The binder covers a surface rich in tryptophan and tyrosine, where aromatic side chains spread across short strands and loops, with charged residues around them. It belongs to KWG Leptospira, a protein from Moraxellaceae, and the sequence shown may be a single domain.

Target sequence: MGCLKDGLAQVKQNGKWGFIDETGKVVIPIQYDWAWSFSEGLAEVKQNGKWGFVDNTGKVVIPIQYDWTWSFLEGLAQVKQNGKWGFVDKTGKVVIPVQYDYVWVFENGKALVQLNDEEFYIDKTGKRLN

Starting minibinder, 77 residues: QNKNGDIMPIYRSDDGQRAAFILRLRNRFYLILKADAIIKKRLRISKETYEEYKAEAEEQEGSDEPKVEGFDESLFQ

Predicted starting complex, target first:
Amino acid sequence: MGCLKDGLAQVKQNGKWGFIDETGKVVIPIQYDWAWSFSEGLAEVKQNGKWGFVDNTGKVVIPIQYDWTWSFLEGLAQVKQNGKWGFVDKTGKVVIPVQYDYVWVFENGKALVQLNDEEFYIDKTGKRLN
Amino acid sequence: QNKNGDIMPIYRSDDGQRAAFILRLRNRFYLILKADAIIKKRLRISKETYEEYKAEAEEQEGSDEPKVEGFDESLFQ
């Protein structure tokens, strides 16, 4: 289906997504409603209206329980739950609590966040910068 | 259904490697372009454009593979 990323490529069958290796062997079962290609060792997957991440062995590293996720950038990924946003690291730990109305990606060690009609930058520990 | 901070897909390529989403933040509206697992662009759009995308995507019954006709694929370039 797609190009190999981290040794695996997306494949679609009967409206579901999984991943195959370079020999065509199914490594990650074709069962997800949506799957992105691997980036930096993890792939976003959707199941039953929720998002999470799997590694290239098919292990669920970030539980498939978030309302939405974005990509990892600078070691953190945006996650949404119950109308609020925060960040997780690649181990699945919530590093920046799910409390913001919205969060943009980290760039150069800071991310723009929205809370109660206010926008400001935070660092990777969640400390407000301005 | 699409509340503040909600993401709605409006376009997905056949190979699954490109997609576009709309996002509402209070009275601001965005088009988000993602390719190869990475967010490439975040474009401010009008409320009218947002509602047109939303309505057309909803006609596709909440598909995970929407292709809104009003979406310009050249935006990925």

All structures and changes in binding here come from computation, not measurement. Each candidate edits the binder and is compared with the baseline, the best design up to that point.

## Candidate 1

Problem: What is the predicted binding outcome of R26→H/Y30→F/K34→L/R42→W?

Solution: A reduction. In a binder loop, H26 gives up the arginine's salt bridges to target D101 and D117. On strand 3, L34 still touches target W70 but loses W36 and the salt bridge to E44. Binder F30 and W42 lie against target W104, like their predecessors. Lost charge pairing is a plausible cause, though no edit is isolated.

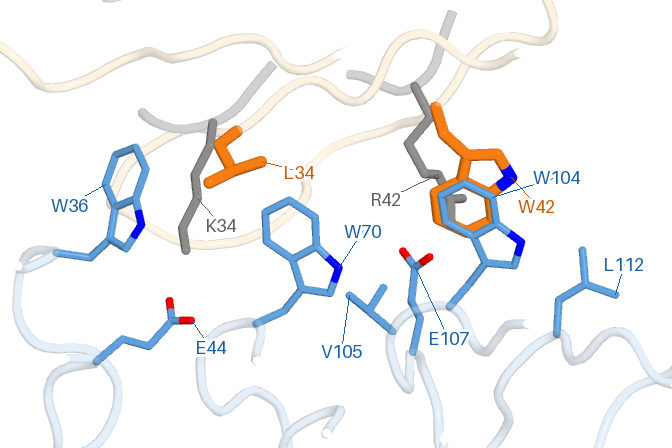
K34→L and R42→W near target W36, E44, W70 and W104, with old side chains gray, new ones orange and target residues blue. The close-ups each come from a single predicted structure, whose polar contacts are dashed; the text goes by what most predictions agree on, which may be fewer bonds.

## Candidate 2

Problem: Does predicted binding survive G16→S intact?

Solution: No, it weakens sharply, and no reliable complex emerges. Binder G16 sits in a loop, just grazing target Q10, W17, A35 and W36. Glycine fits tight spaces and allows backbone angles that other residues resist, so even serine may crowd the site or distort the turn.

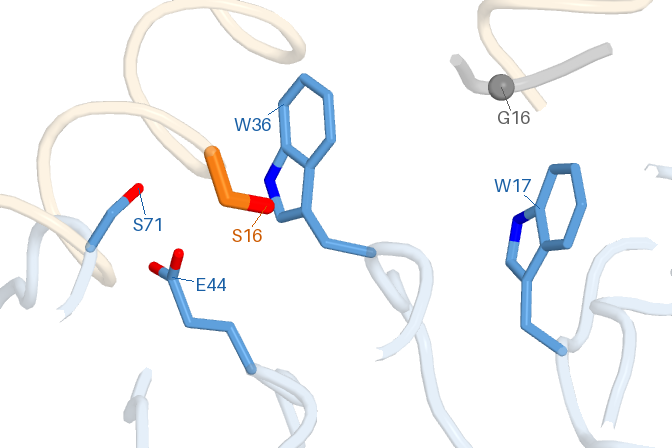
G16→S superimposed on the baseline pose, with target W17, W36, E44 and S71.

## Candidate 3

Problem: Does G16→I make the binder stick better to the target in the model?

Solution: No, predicted binding is far worse, and the binder's placement is uncertain. A hydrophobic side chain might seem suited to the nearby target tryptophans, but branched isoleucine needs room. With serine also faring badly, this loop probably depends on glycine's size or flexibility.

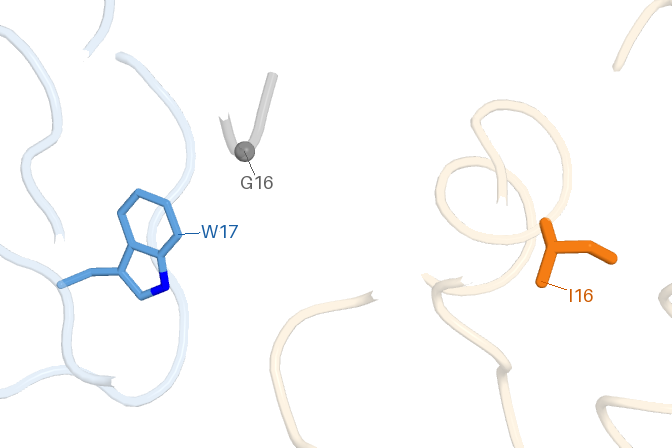
G16→I superimposed on the baseline pose, beside target W17.

## Candidate 4

Problem: Is the R12→Y variant expected to bind worse than the baseline?

Solution: No, it is predicted to bind better and becomes the baseline. On strand 1, the arginine lies against target W17 and W34 and hydrogen-bonds to the backbone of A35. Tyrosine keeps only W34, but elsewhere binder I7 gains target Y102, P9 gains W68 and I32 gains W104. Binder F21 loses target W36, and D64 stops packing against W34. The ring may let the binder settle more favorably across the aromatic surface.

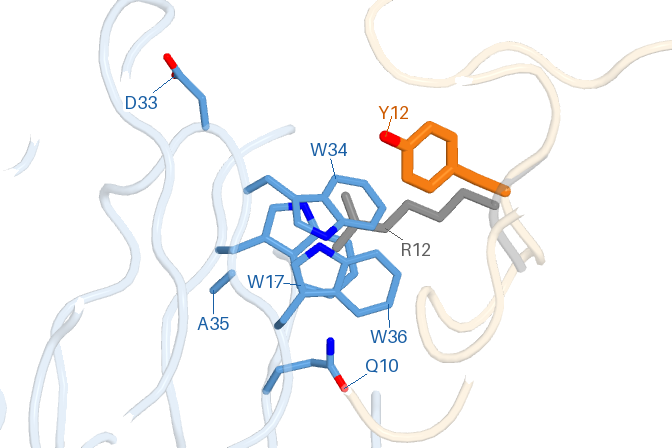
R12→Y among target W17, W34, A35 and W36.

## Candidate 5

Problem: Is A37→R a predicted gain, loss or neutral change for binding?

Solution: A loss. This binder loop residue touches target S37 and makes a backbone hydrogen bond to S71. Arginine keeps these and reaches target F38 and S39, but brings its positive charge close to target K5. Repulsion may outweigh the extra packing.

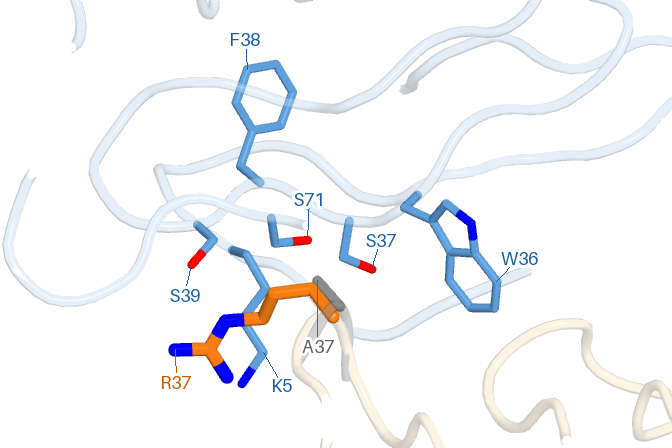
A37→R with target K5, S37, F38, S39 and S71.

## Candidate 6

Problem: Is Y12→R/A37→G/I39→P/E65→Q deleterious to modelled binding?

Solution: Yes, strongly. Binder R12 regains target W17 but undoes the favorable tyrosine edit. G37 retains the backbone bond to target S71 and loses S37, while loop residue Q65 gives up the salt bridge to target K12. Binder P39 still touches target W70 and V105, although proline lacks a backbone hydrogen-bond donor and may disturb strand 4. The individual costs cannot be separated.

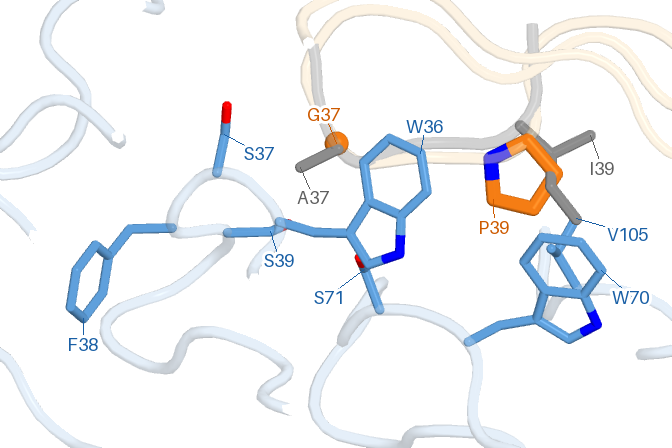
A37→G and I39→P near target S37, W70, S71 and V105.

## Candidate 7

Problem: What is the computed binding outcome of Y12→W/D15→G/R18→I/I32→S?

Solution: A large reduction, with no dependable binding arrangement. In the baseline, binder Y12 rests on target W34 and I32 on W70 and W104, while binder D15 and R18 hardly reach the target. Small, polar serine on strand 3 would probably leave the tryptophans less covered, but any of the edits could contribute.

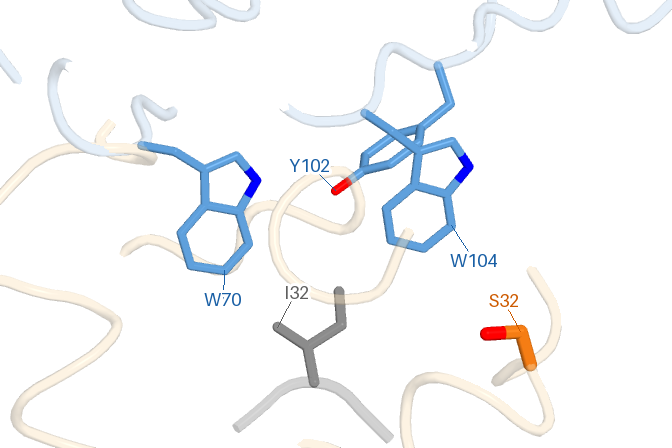
I32→S superimposed on the baseline pose, with target W70, Y102 and W104.

## Candidate 8

Problem: Does L23→V leave predicted binding intact?

Solution: No, it weakens. From strand 2, binder L23 reaches the rings of target Y102 and W104. Valine, one carbon shorter, only brushes Y102, and binder I7 also loses that ring. Being hydrophobic seems insufficient here without leucine's reach.

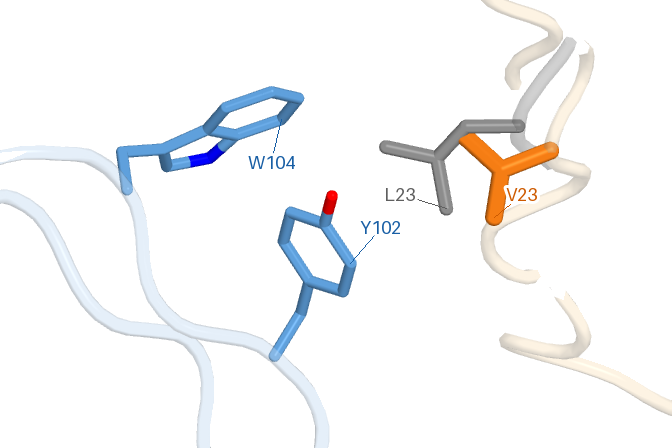
L23→V beside target Y102 and W104.

## Candidate 9

Problem: Would A19→K be expected to make the binder hold the target better?

Solution: No, it makes predicted binding worse. On strand 2, alanine touches target W36, and lysine adds W34. Elsewhere, binder R26 gains a hydrogen bond to the target's N116 backbone, but G5 loses its bond to target W85, D6 its salt bridge to K80, and I7 its packing against Y102. The longer side chain may nudge the binder out of position.

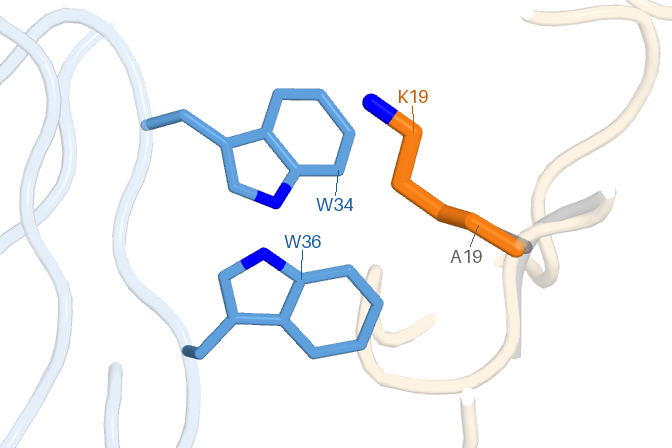
A19→K beside target W34 and W36.

## Candidate 10

Problem: Is the I7→V/A19→G/R26→K/I38→L variant a worse binder than the baseline in the prediction?

Solution: No, it is better, and all four edits carry forward. Binder V7 keeps its loop against target W68, W70 and W85, though not Y102, and K26 preserves the salt bridge to target D117. On strand 4, L38 meets target L73, whereas isoleucine only skims S39.

Binder G19 scarcely touches target W36, which binder Y12 and F21 now pack against, while I32 loses target W104. Glycine may make room for these rings, and the leucine pairing may help, but neither is tested alone.

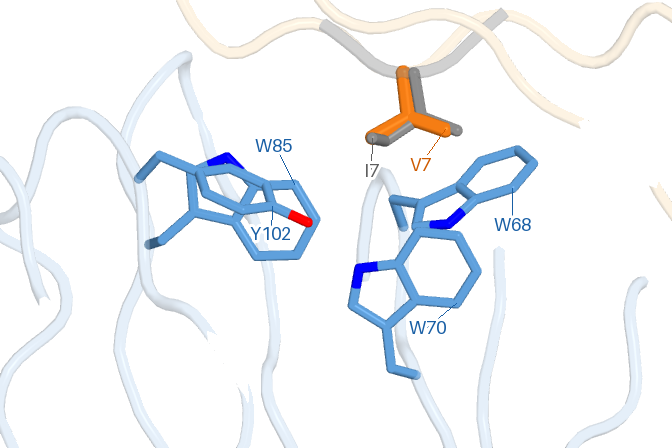
I7→V with target W68, W70, W85 and Y102.

## Candidate 11

Problem: Does L25→Q/K34→I/A37→L/D64→Q count as a gain, a loss or neutral for predicted binding?

Solution: A large loss, leaving no trustworthy pose. Glutamine puts a polar group where binder L25 covers target Y102, W104 and Q114. Binder I34 and Q64 cannot make the baseline's salt bridges to target E44 and K46, respectively, and L37 adds bulk beside target S71. Removing D64's like-charge encounter with target D33 evidently does not rescue the combination.

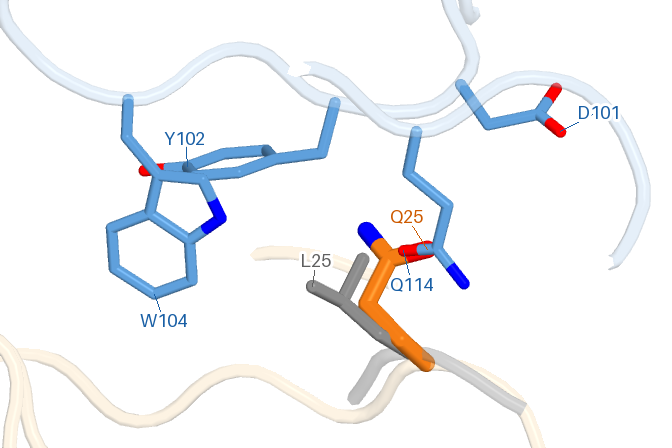
L25→Q near target D101, Y102, W104 and Q114.

## Candidate 12

Problem: Is D6→W/Y12→W/Y30→A/K34→L predicted to harm binding?

Solution: Yes, severely, and the complex cannot be modelled with confidence. The edits remove the charges that pair binder D6 with target K80 and binder K34 with target E44. They also strip away the Y30 ring that lies on target W104 and enlarge the ring facing target W34 and W36. Tryptophan at binder position 12 again appears in a poor candidate, but never alone, so its own effect is unknown.

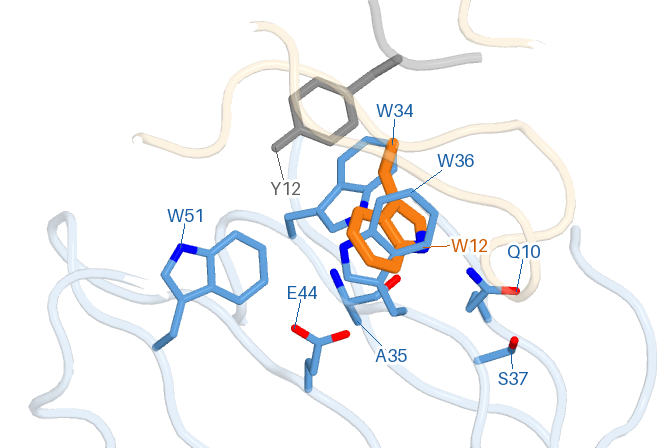
Y12→W superimposed on the baseline pose, with target W34, A35 and W36.

## Candidate 13

Problem: What does L23→A do to predicted binding?

Solution: It reduces it. Binder L23 spans target Y102 and W104, whereas alanine makes no lasting contact, and neighboring L25 loses target Q114. As with valine, a shorter side chain seems to leave this aromatic patch poorly filled.

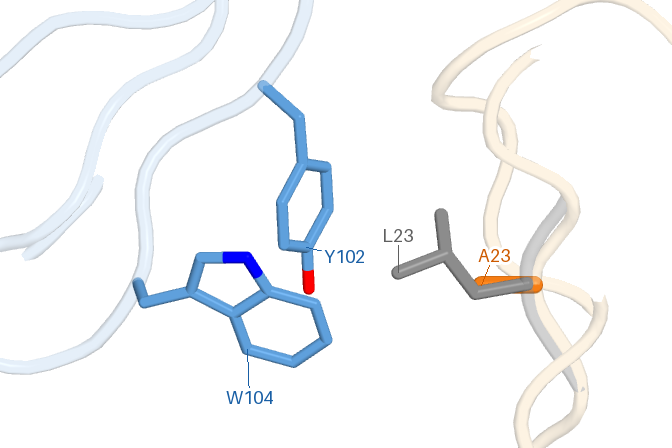
L23→A beside target Y102 and W104.

## Candidate 14

Problem: Does modelled binding survive L25→I intact?

Solution: Yes, it is about the same, and the baseline keeps leucine. On strand 2, isoleucine touches the same target residues, Y102, W104 and Q114. Binder R28 gains a hydrogen bond to target Q114 and I32 regains W104, without a clear benefit. The site seems to accept either branching pattern at this size.

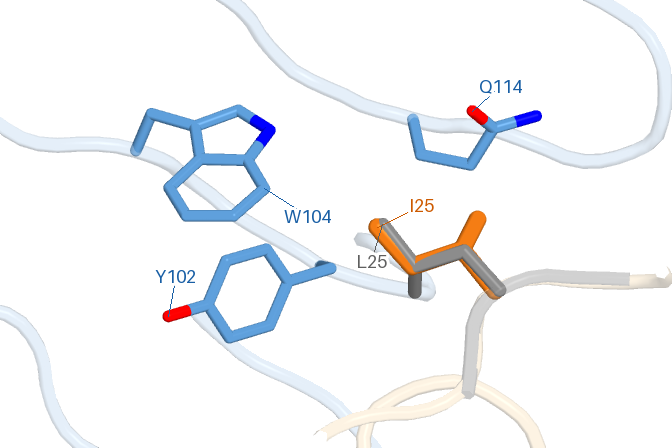
L25→I with target Y102, W104 and Q114.

## Candidate 15

Problem: Does G19→V/L25→K/R28→Y/Y30→L improve the binder's predicted grip on the target?

Solution: No, it makes it much worse, and no convincing pose remains. Binder V19 adds bulk beside target W36, and K25 brings a charge to the hydrophobic contact with target Y102 and W104. On strand 3, Y28 cannot keep the salt bridge to target E119, and L30 replaces a ring lying on W104. Any of these could matter.

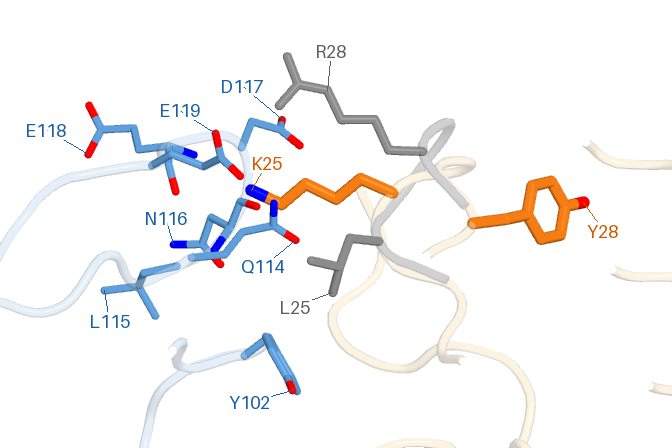
L25→K and R28→Y superimposed on the baseline pose, near target Y102, Q114, D117 and E119.

## Candidate 16

Problem: Is the R28→H variant predicted to bind worse than the baseline?

Solution: No, it is roughly equivalent, and arginine stays. Binder R28 forms a salt bridge with target E119, while the shorter, mostly uncharged histidine finds no stable partner. This pairing appears dispensable, perhaps because water competes well for such charges.

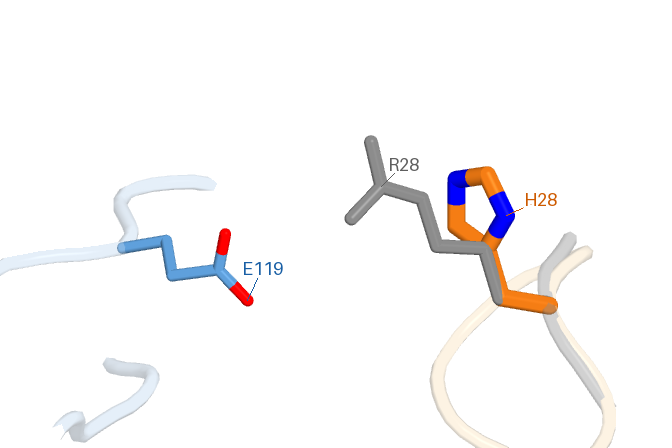
R28→H near target E119.

## Candidate 17

Problem: In predicted binding, is G19→I a gain, a loss or neutral?

Solution: A large loss. Glycine barely reaches target W36, whereas isoleucine presses against W34 and W36. However, binder Y12 loses target W36, P9 loses W68, and G16 loses its backbone hydrogen bond to Q10, although I32 gains W104. Together with the lysine result, this suggests that bulk at position 19 displaces more useful contacts.

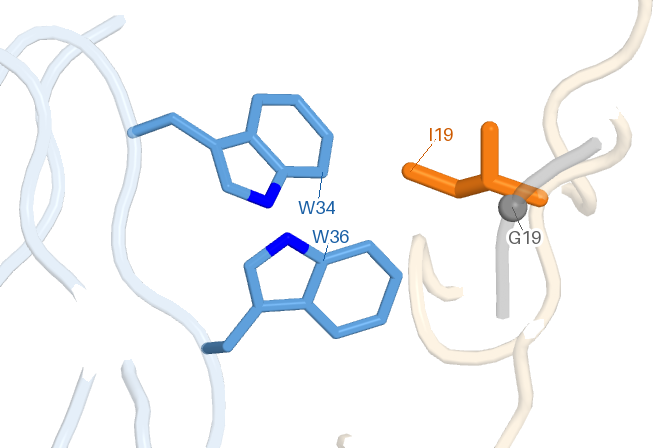
G19→I beside target W34 and W36.

## Candidate 18

Problem: Is L23→V/R28→L/R42→Y/D64→E deleterious to computed binding?

Solution: Yes, markedly, with no reliable placement of the binder. Valine at binder position 23 is already unfavorable alone in an earlier baseline. On strand 4, R42 lies on target W104 and pairs with E107, a salt bridge tyrosine cannot make. Binder L28 removes the charge facing target E119, and E64 lengthens the acid near target K46 and D33. The damage cannot be assigned to one edit.

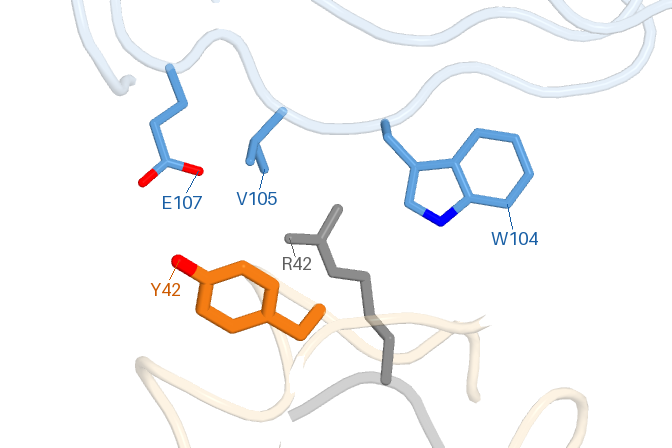
R42→Y superimposed on the baseline pose, with target W104, V105 and E107.

## Candidate 19

Problem: What binding outcome is expected from L23→E?

Solution: A reduction. Glutamate touches and hydrogen-bonds to target Y102 but loses leucine's contact with W104, and binder Y30 loses that ring too. The new bond apparently cannot replace hydrophobic cover. Valine, alanine and glutamate all give up target W104, and all fare worse.

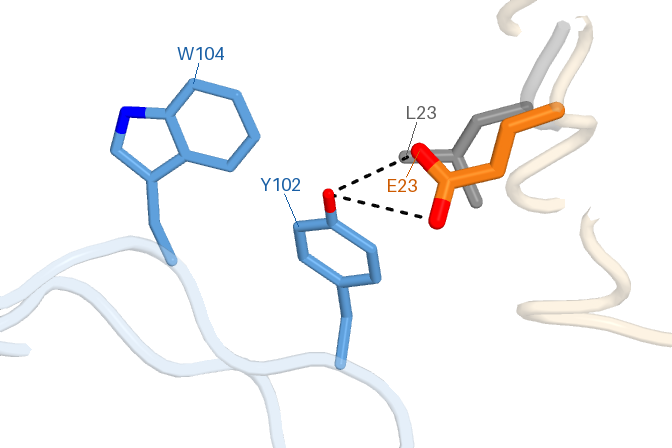
L23→E beside target Y102 and W104.

## The resulting design

The best design is candidate 10, which differs from the start by I7→V/R12→Y/A19→G/R26→K/I38→L. It is predicted to bind far better than the starting design, with a confidently modelled interface.

Final sequence: QNKNGDVMPIYYSDDGQRGAFILRLKNRFYLILKADALIKKRLRISKETYEEYKAEAEEQEGSDEPKVEGFDESLFQ

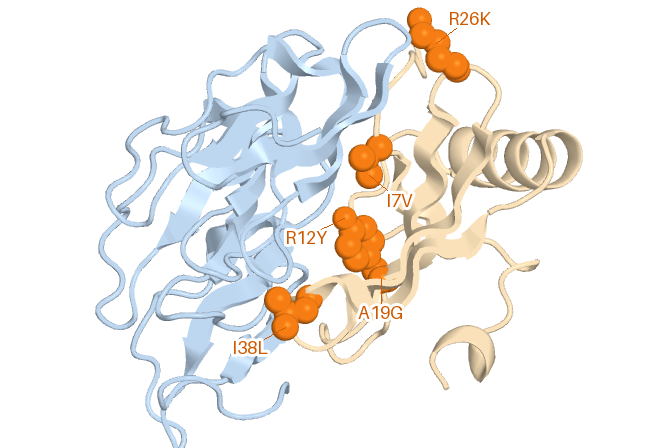
The whole final complex, with the target pale blue, the binder pale orange and side chains that differ from the start as orange spheres.

## What this target wants

The predictions favor a close, largely hydrophobic cover for the target's aromatic rings. Target Y102 and W104 are best met by leucine at binder position 23, with leucine or isoleucine at 25 and Y30 alongside. Tyrosine is preferred to arginine at binder position 12, facing target W34 and W36. Binder V7, P9, F21, I32 and I39 cover the region around target W68 and W70, and L38 meets target L73, though their separate contributions are untested.

The predictions also favor leaving space: glycine at binder position 16, and glycine or alanine at 19. Around the aromatic contacts, binder D6, K26, K34, R42, D64 and E65 pair with target K80, D117, E44, E107, K46 and K12, respectively. Keeping these charges is prudent, although they are removed only in combinations, and the pairing of binder R28 with target E119 appears optional.

The changes to avoid, by these predictions, are a side chain at binder position 16, bulk at 19, a shorter or acidic residue at 23, and arginine at 37 near target K5. An added contact seems worthwhile only when the surrounding fit survives it.